# Reshaping a minibinder along the edge of a pentapeptide repeat protein

A phenylalanine next to the target's N-terminus began a row of aromatic rings on alternating positions of a β-strand. The target was a pentapeptide repeat-containing protein from Bacteroidota, and the binder was a 91-residue minibinder. All structures and binding effects here were inferred by computation, not observed in experiments.

Target sequence: MFSFKFDNCIMDYCTFYGTKLDKTHFIKCSLKEVDFSEANLSSSFFTESDLTGALFSNTNLQKTNFRTATNFAIDPEFNKMKEAKFNSFQLEGLLYKYGLDVE

Starting binder: GKTLLIESEEVEKLKKDPKKGKIYAEQLSEEGEDYYEITITLRFYDKDGNLLNEFKVTIYVDPDDPDNHFPLSSLLGKNKDKVSKIEIEIE

Structure prediction before any mutation:
Amino acid sequence: MFSFKFDNCIMDYCTFYGTKLDKTHFIKCSLKEVDFSEANLSSSFFTESDLTGALFSNTNLQKTNFRTATNFAIDPEFNKMKEAKFNSFQLEGLLYKYGLDVE
Amino acid sequence: GKTLLIESEEVEKLKKDPKKGKIYAEQLSEEGEDYYEITITLRFYDKDGNLLNEFKVTIYVDPDDPDNHFPLSSLLGKNKDKVSKIEIEIE
């Protein structure tokens, strides 16, 4: 098994479609518009990383750590999210499809 | 360290089939070296030698897993059509 650490990388528009990325660390990365569809990201970390426009569809996000990630939009109905970790003040990224007006 | 070069013919194969862009641990380590942790710098160049992007990646290898590979083609990104050479510098 490989696991990876990407440190301070600009990875915008990369694709990890269907890729095995369990226990992978993204640290201070720009991940704008990255396609993570069908990927295994279980137990991975998005530490201080920007996920603007990143796509998560049918993605294994079990135990994935988003606590310091920013700008994510993830539909819990289409991803495996058991024990995924979030900052309690920034859960709106899980409800983006409903277009809520949050204050 | 050593440096691996992926030239234009092999780069075109990566663009056509992402599954062909797998790099295995034995290609990144020297004989007799500990390869449980391998740090590489990836540099993507266009046909004129201009640097398009650079990635520093640490790879953690389980030697008991025969399917160990790095998904190199995943990193082509928006510059995919311009990439002509890939340099892999192994620390």

The binder's third strand paired with that target strand, its T58, Y60 and D62 making backbone hydrogen bonds to target K5, S3 and M1. Nonpolar side chains from the binder strand, the following loop and the third helix covered target F2, F4 and F6. Each round made replacements in the baseline, the best design so far. Residues below are the binder's unless marked as the target's.

## Round 1

Loop residue H69, which only grazed target F2 and F4, was changed first: H to D at position 69. Predicted binding was about the same, and the baseline stayed. D69 merely brushed target F4, suggesting that neither side chain contributed much directly.

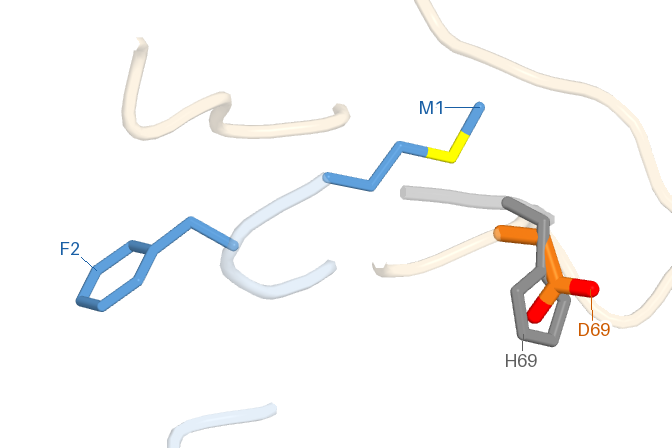
H to D at position 69 beside target M1 and F2, with the old side chain gray, the new one orange and target residues blue. These views use one predicted model apiece and draw its polar contacts as dashes; the discussion ignores those that don't recur across predictions.

## Round 2

The replacement was S to M at position 74, in the third helix. Serine lay against target F16 and hydrogen-bonded to the backbone of target T15. The variant was predicted to bind more weakly and was dropped. Methionine still met target F16 but lost the hydrogen bonding, while F70 and P71 lost contacts. Its bulk probably displaced this segment.

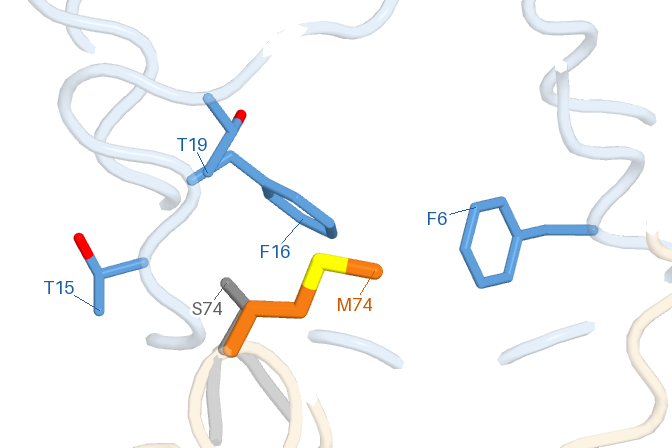
S to M at position 74, with target F6, T15, F16 and T19.

## Round 3

In the second helix, A25 scarcely reached target F2. With A to S at position 25, the design matched the baseline in silico and was not kept. Serine rested against target F2, though a small polar group presumably gained little from that ring.

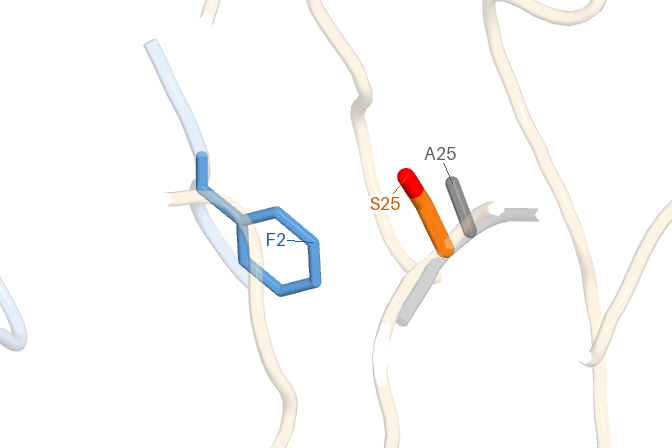
A to S at position 25, with target F2.

## Round 4

A to G at position 25 removed the methyl group that skimmed target F2. Predicted binding hardly moved, and alanine stayed. Glycine still grazed the ring, so the methyl appeared dispensable.

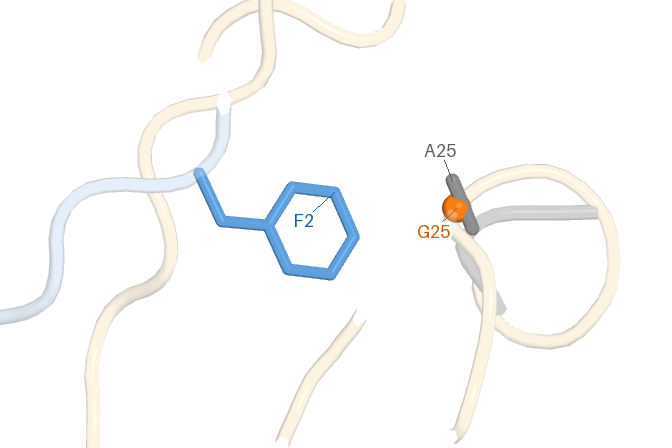
A to G at position 25, near target F2.

## Round 5

A to M at position 25 lengthened the side chain at this marginal contact with target F2. The design performed comparably in silico, leaving the baseline unchanged. Methionine settled against the ring and L75 reached target F16, but the extra contact brought no evident benefit.

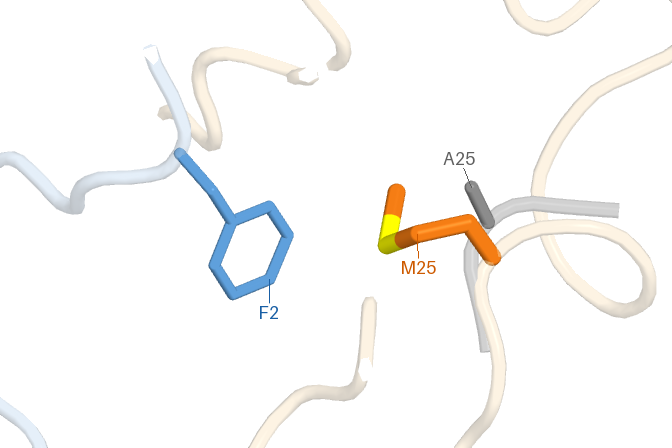
A to M at position 25, beside target F2.

## Round 6

A to M at position 25 was combined with I to Q at position 59, a strand residue touching target F2 and F4. The pair underperformed in silico and was discarded. Q59 kept both neighbors, but M25 made no lasting contact and S74 lost its backbone pairing with target T15. Since M25 alone had been neutral, a polar amide between aromatic rings was the likelier cause.

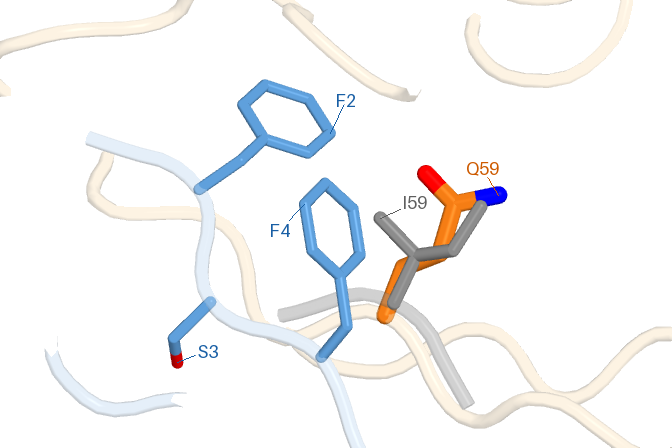
I to Q at position 59, with target F2, S3 and F4.

## Round 7

F to A at position 70 accompanied S to T at position 74. Loop residue F70 spanned target F2, F4 and F6, while S74 engaged target T15 and F16. The design was predicted to bind far worse and was set aside. It could not be placed reliably on the target. Losing the large ring or adding a branch at position 74 could each have contributed.

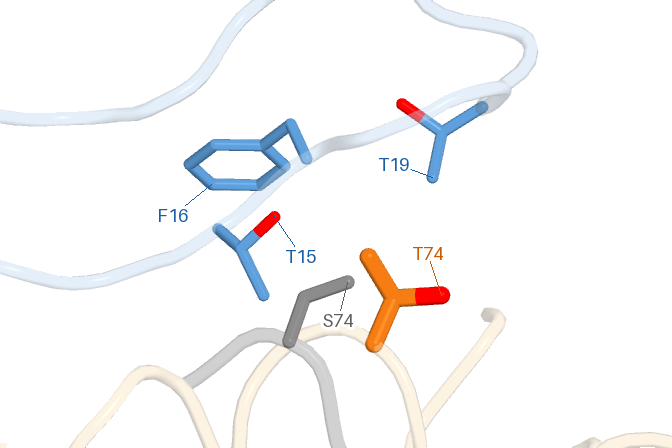
S to T at position 74, with target T15, F16 and T19.

## Round 8

V to F at position 61 enlarged a third-strand residue that leaned on target F2. This design was predicted to bind more tightly and became the baseline. F61 kept that contact, and K56 gained a backbone bond to target D7, although I59 left target F2 and D62 lost its bond to target M1. An aromatic ring plausibly covered the target phenylalanine more fully than valine had.

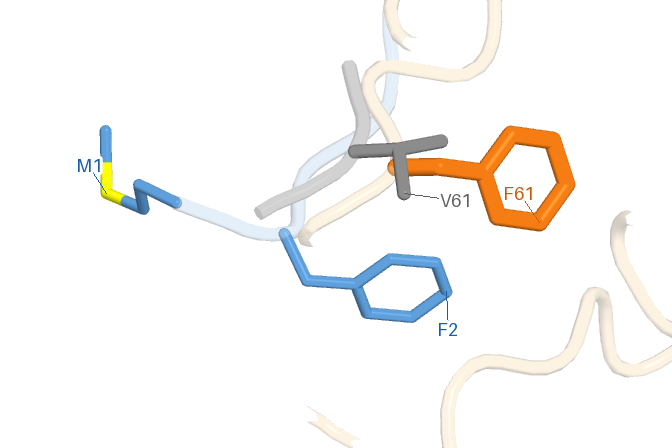
V to F at position 61, with target M1 and F2.

## Round 9

K to L at position 56 came with P to L at position 71. K56 paired with target D7, and loop residue P71 touched target F4 and T19. Weaker binding was predicted, so neither was kept. L56 preserved the backbone bond, whereas L71 had no stable contact. Losing proline's fit and rigidity may have mattered, but the replacements were not tested separately.

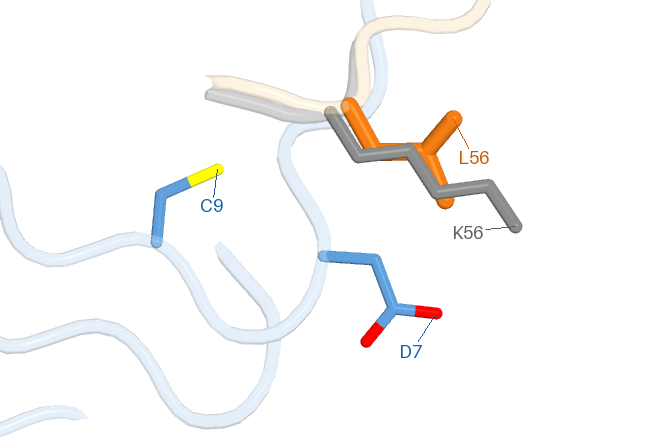
K to L at position 56, with target D7 and C9.

## Round 10

S to G at position 74 removed the side chain beside target T15 and F16. The variant underperformed the baseline in silico and was dropped. Glycine kept the backbone pairing with target T15 but lost serine's additional hydrogen bond and its contact with target F16. Rearrangements elsewhere apparently did not compensate.

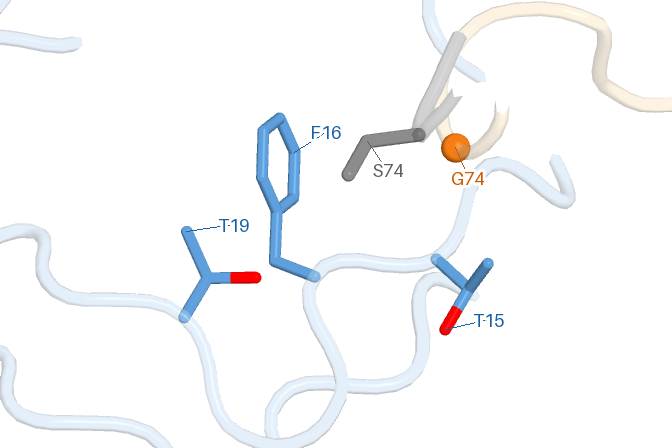
S to G at position 74, with target T15, F16 and T19.

## Round 11

A to L at position 25 was paired with N to Y at position 68. In this baseline A25 had no persistent contact, while loop residue N68 touched target F2. The pair was predicted to bind worse and was rejected. L25 remained disengaged, Y68 still met target F2, and F70 lost target F6, perhaps because the larger ring shifted the loop.

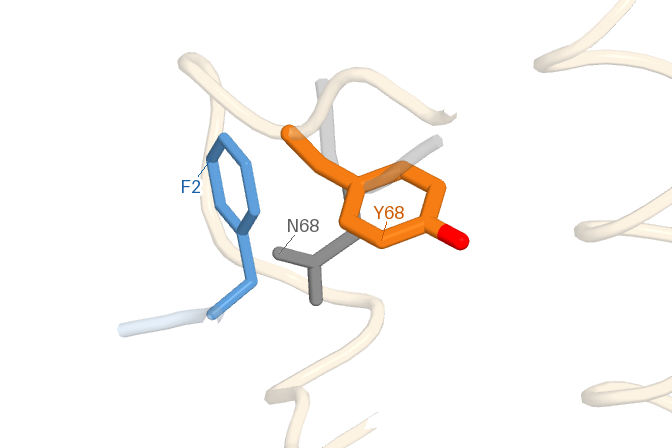
N to Y at position 68, with target F2.

## Round 12

H to D at position 69 was combined with S to G at position 74. H69 grazed target F2 and F4, and S74 engaged target T15 and F16. The combination outperformed the baseline in silico and replaced it, retaining F61.

D69 stayed peripheral, and G74 kept only its backbone bond to target T15. However, A25 and S29 now met target F2, and V57 reached target F4. Glycine alone had hurt this same baseline, while aspartate alone had been neutral in the starting design. Together they may have let the binder seat differently, although the contacts of D69 did not explain how.

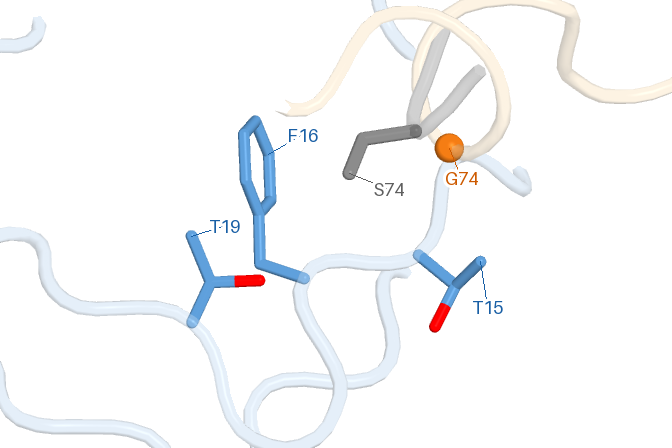
S to G at position 74, beside target T15, F16 and T19.

## Round 13

N to Y at position 68 was tried alone. By now N68 touched target M1 and F2 and hydrogen-bonded to the backbone of the former. The variant was predicted to bind far more weakly and was discarded. Tyrosine kept only target F2, A25 and S29 lost that ring, and D65 lost its backbone bond to target M1. The compact amide probably helped secure the target's N-terminus.

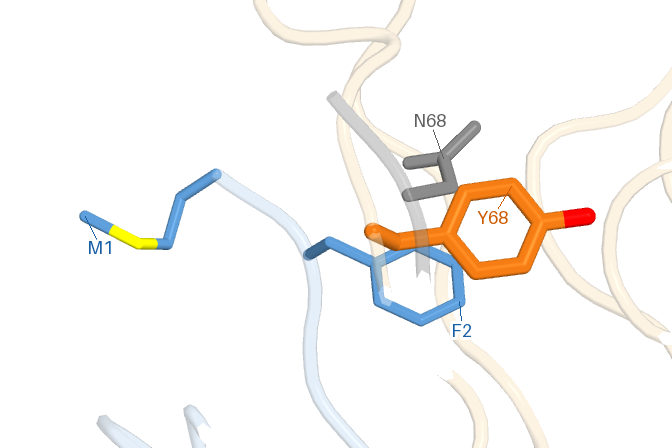
N to Y at position 68, with target M1 and F2.

## Round 14

A to L at position 25 joined F to M at position 55. A25 contacted target F2, and strand residue F55 covered target C9 and M11. Predicted binding was essentially unchanged, and the baseline stood. Both new side chains kept those partners, suggesting that these sites accepted other nonpolar shapes.

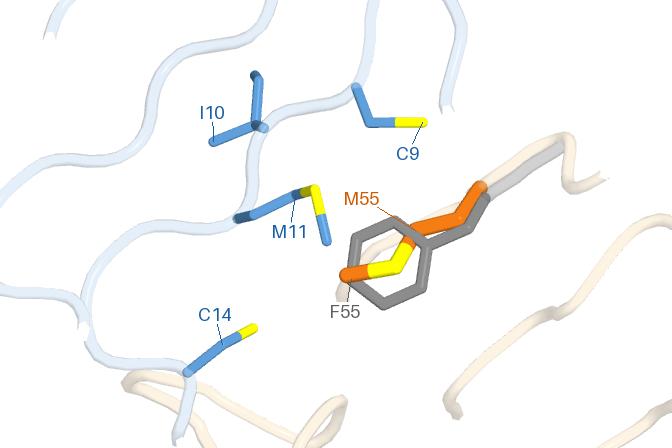
F to M at position 55, with target C9, I10, M11 and C14.

## Round 15

The pairing strand received V to P at position 57 and Y to E at position 60. V57 touched target F4 and F6, while Y60 paired with target S3. The design underperformed in silico and was not adopted. E60 kept its backbone bond, but P57 lost target F4 and N53 lost its bond to target I10. Proline, lacking a backbone NH, may have distorted the strand, outweighing a new salt bridge from D65 to target K23. Glutamate's share was unresolved.

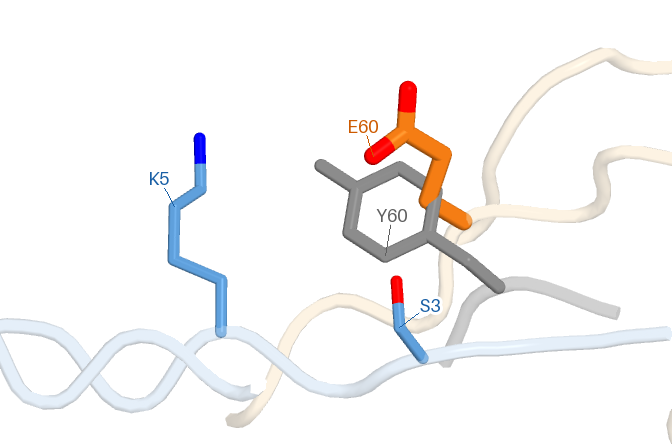
Y to E at position 60, with target S3 and K5.

## Round 16

K to R at position 19 altered a second-helix residue with no lasting target contact. The design tied with the baseline in silico, and lysine stayed. Arginine kept the positive charge and likewise sat clear of the target.

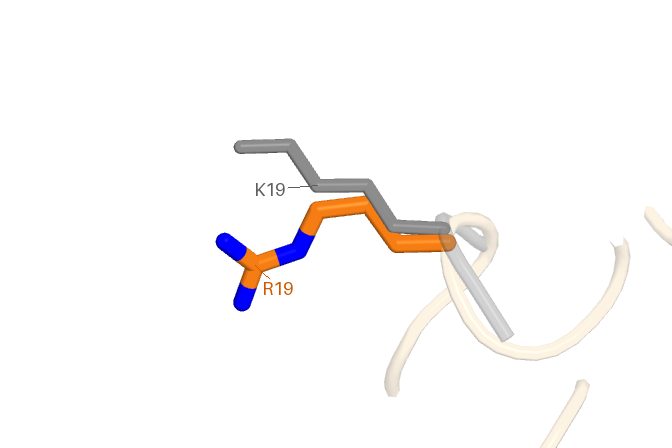
K to R at position 19, with no target residue near enough to draw.

## Round 17

F to L at position 44, in the second strand, came with K to I at position 80, in a loop. Neither original residue consistently touched the target. The design was predicted to bind far worse, and the baseline was retained. The new residues also stayed off the target, yet S29 and F61 lost target F2, and D65 lost its bond to target M1. The effect was presumably indirect, perhaps through the binder's own fold.

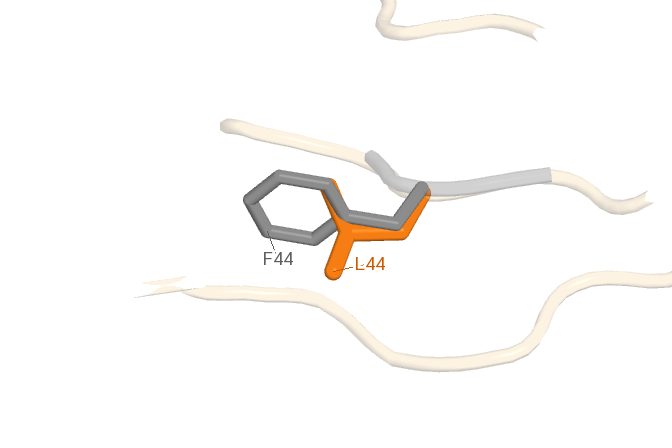
F to L at position 44, with no target residue near enough to draw.

## The resulting design and the target's preferences

The best design came from round 12, carrying V to F at position 61, H to D at position 69 and S to G at position 74. It was predicted to bind far better than the starting design, with a confidently modelled interface.

Final binder: GKTLLIESEEVEKLKKDPKKGKIYAEQLSEEGEDYYEITITLRFYDKDGNLLNEFKVTIYFDPDDPDNDFPLSGLLGKNKDKVSKIEIEIE

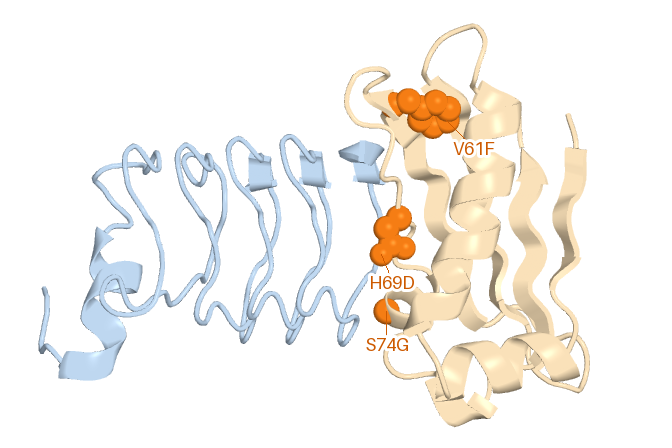
The final complex, with the target pale blue, the binder pale orange and side chains that differ from the start as orange spheres.

The predictions favored a regular strand pairing with the target through positions 58, 60 and 62, with nonpolar side chains at 57 and 59 and an aromatic one at 61 over the target's phenylalanine row. Position 55 accepted phenylalanine or methionine, and F70, P71 and L75 extended the nonpolar cover. Asparagine was preferred at 68, beside target M1. Position 74 suited a small residue that preserved backbone pairing with target T15, with glycine favored only alongside D69. Position 25 was permissive.

The predictions argued against tyrosine at 68, methionine at 74 and, probably, glutamine at 59. Paired replacements suggested, less directly, avoiding proline in the pairing strand, the loss of F70 or P71, and changing F44 and K80 together, even though both lay outside the interface.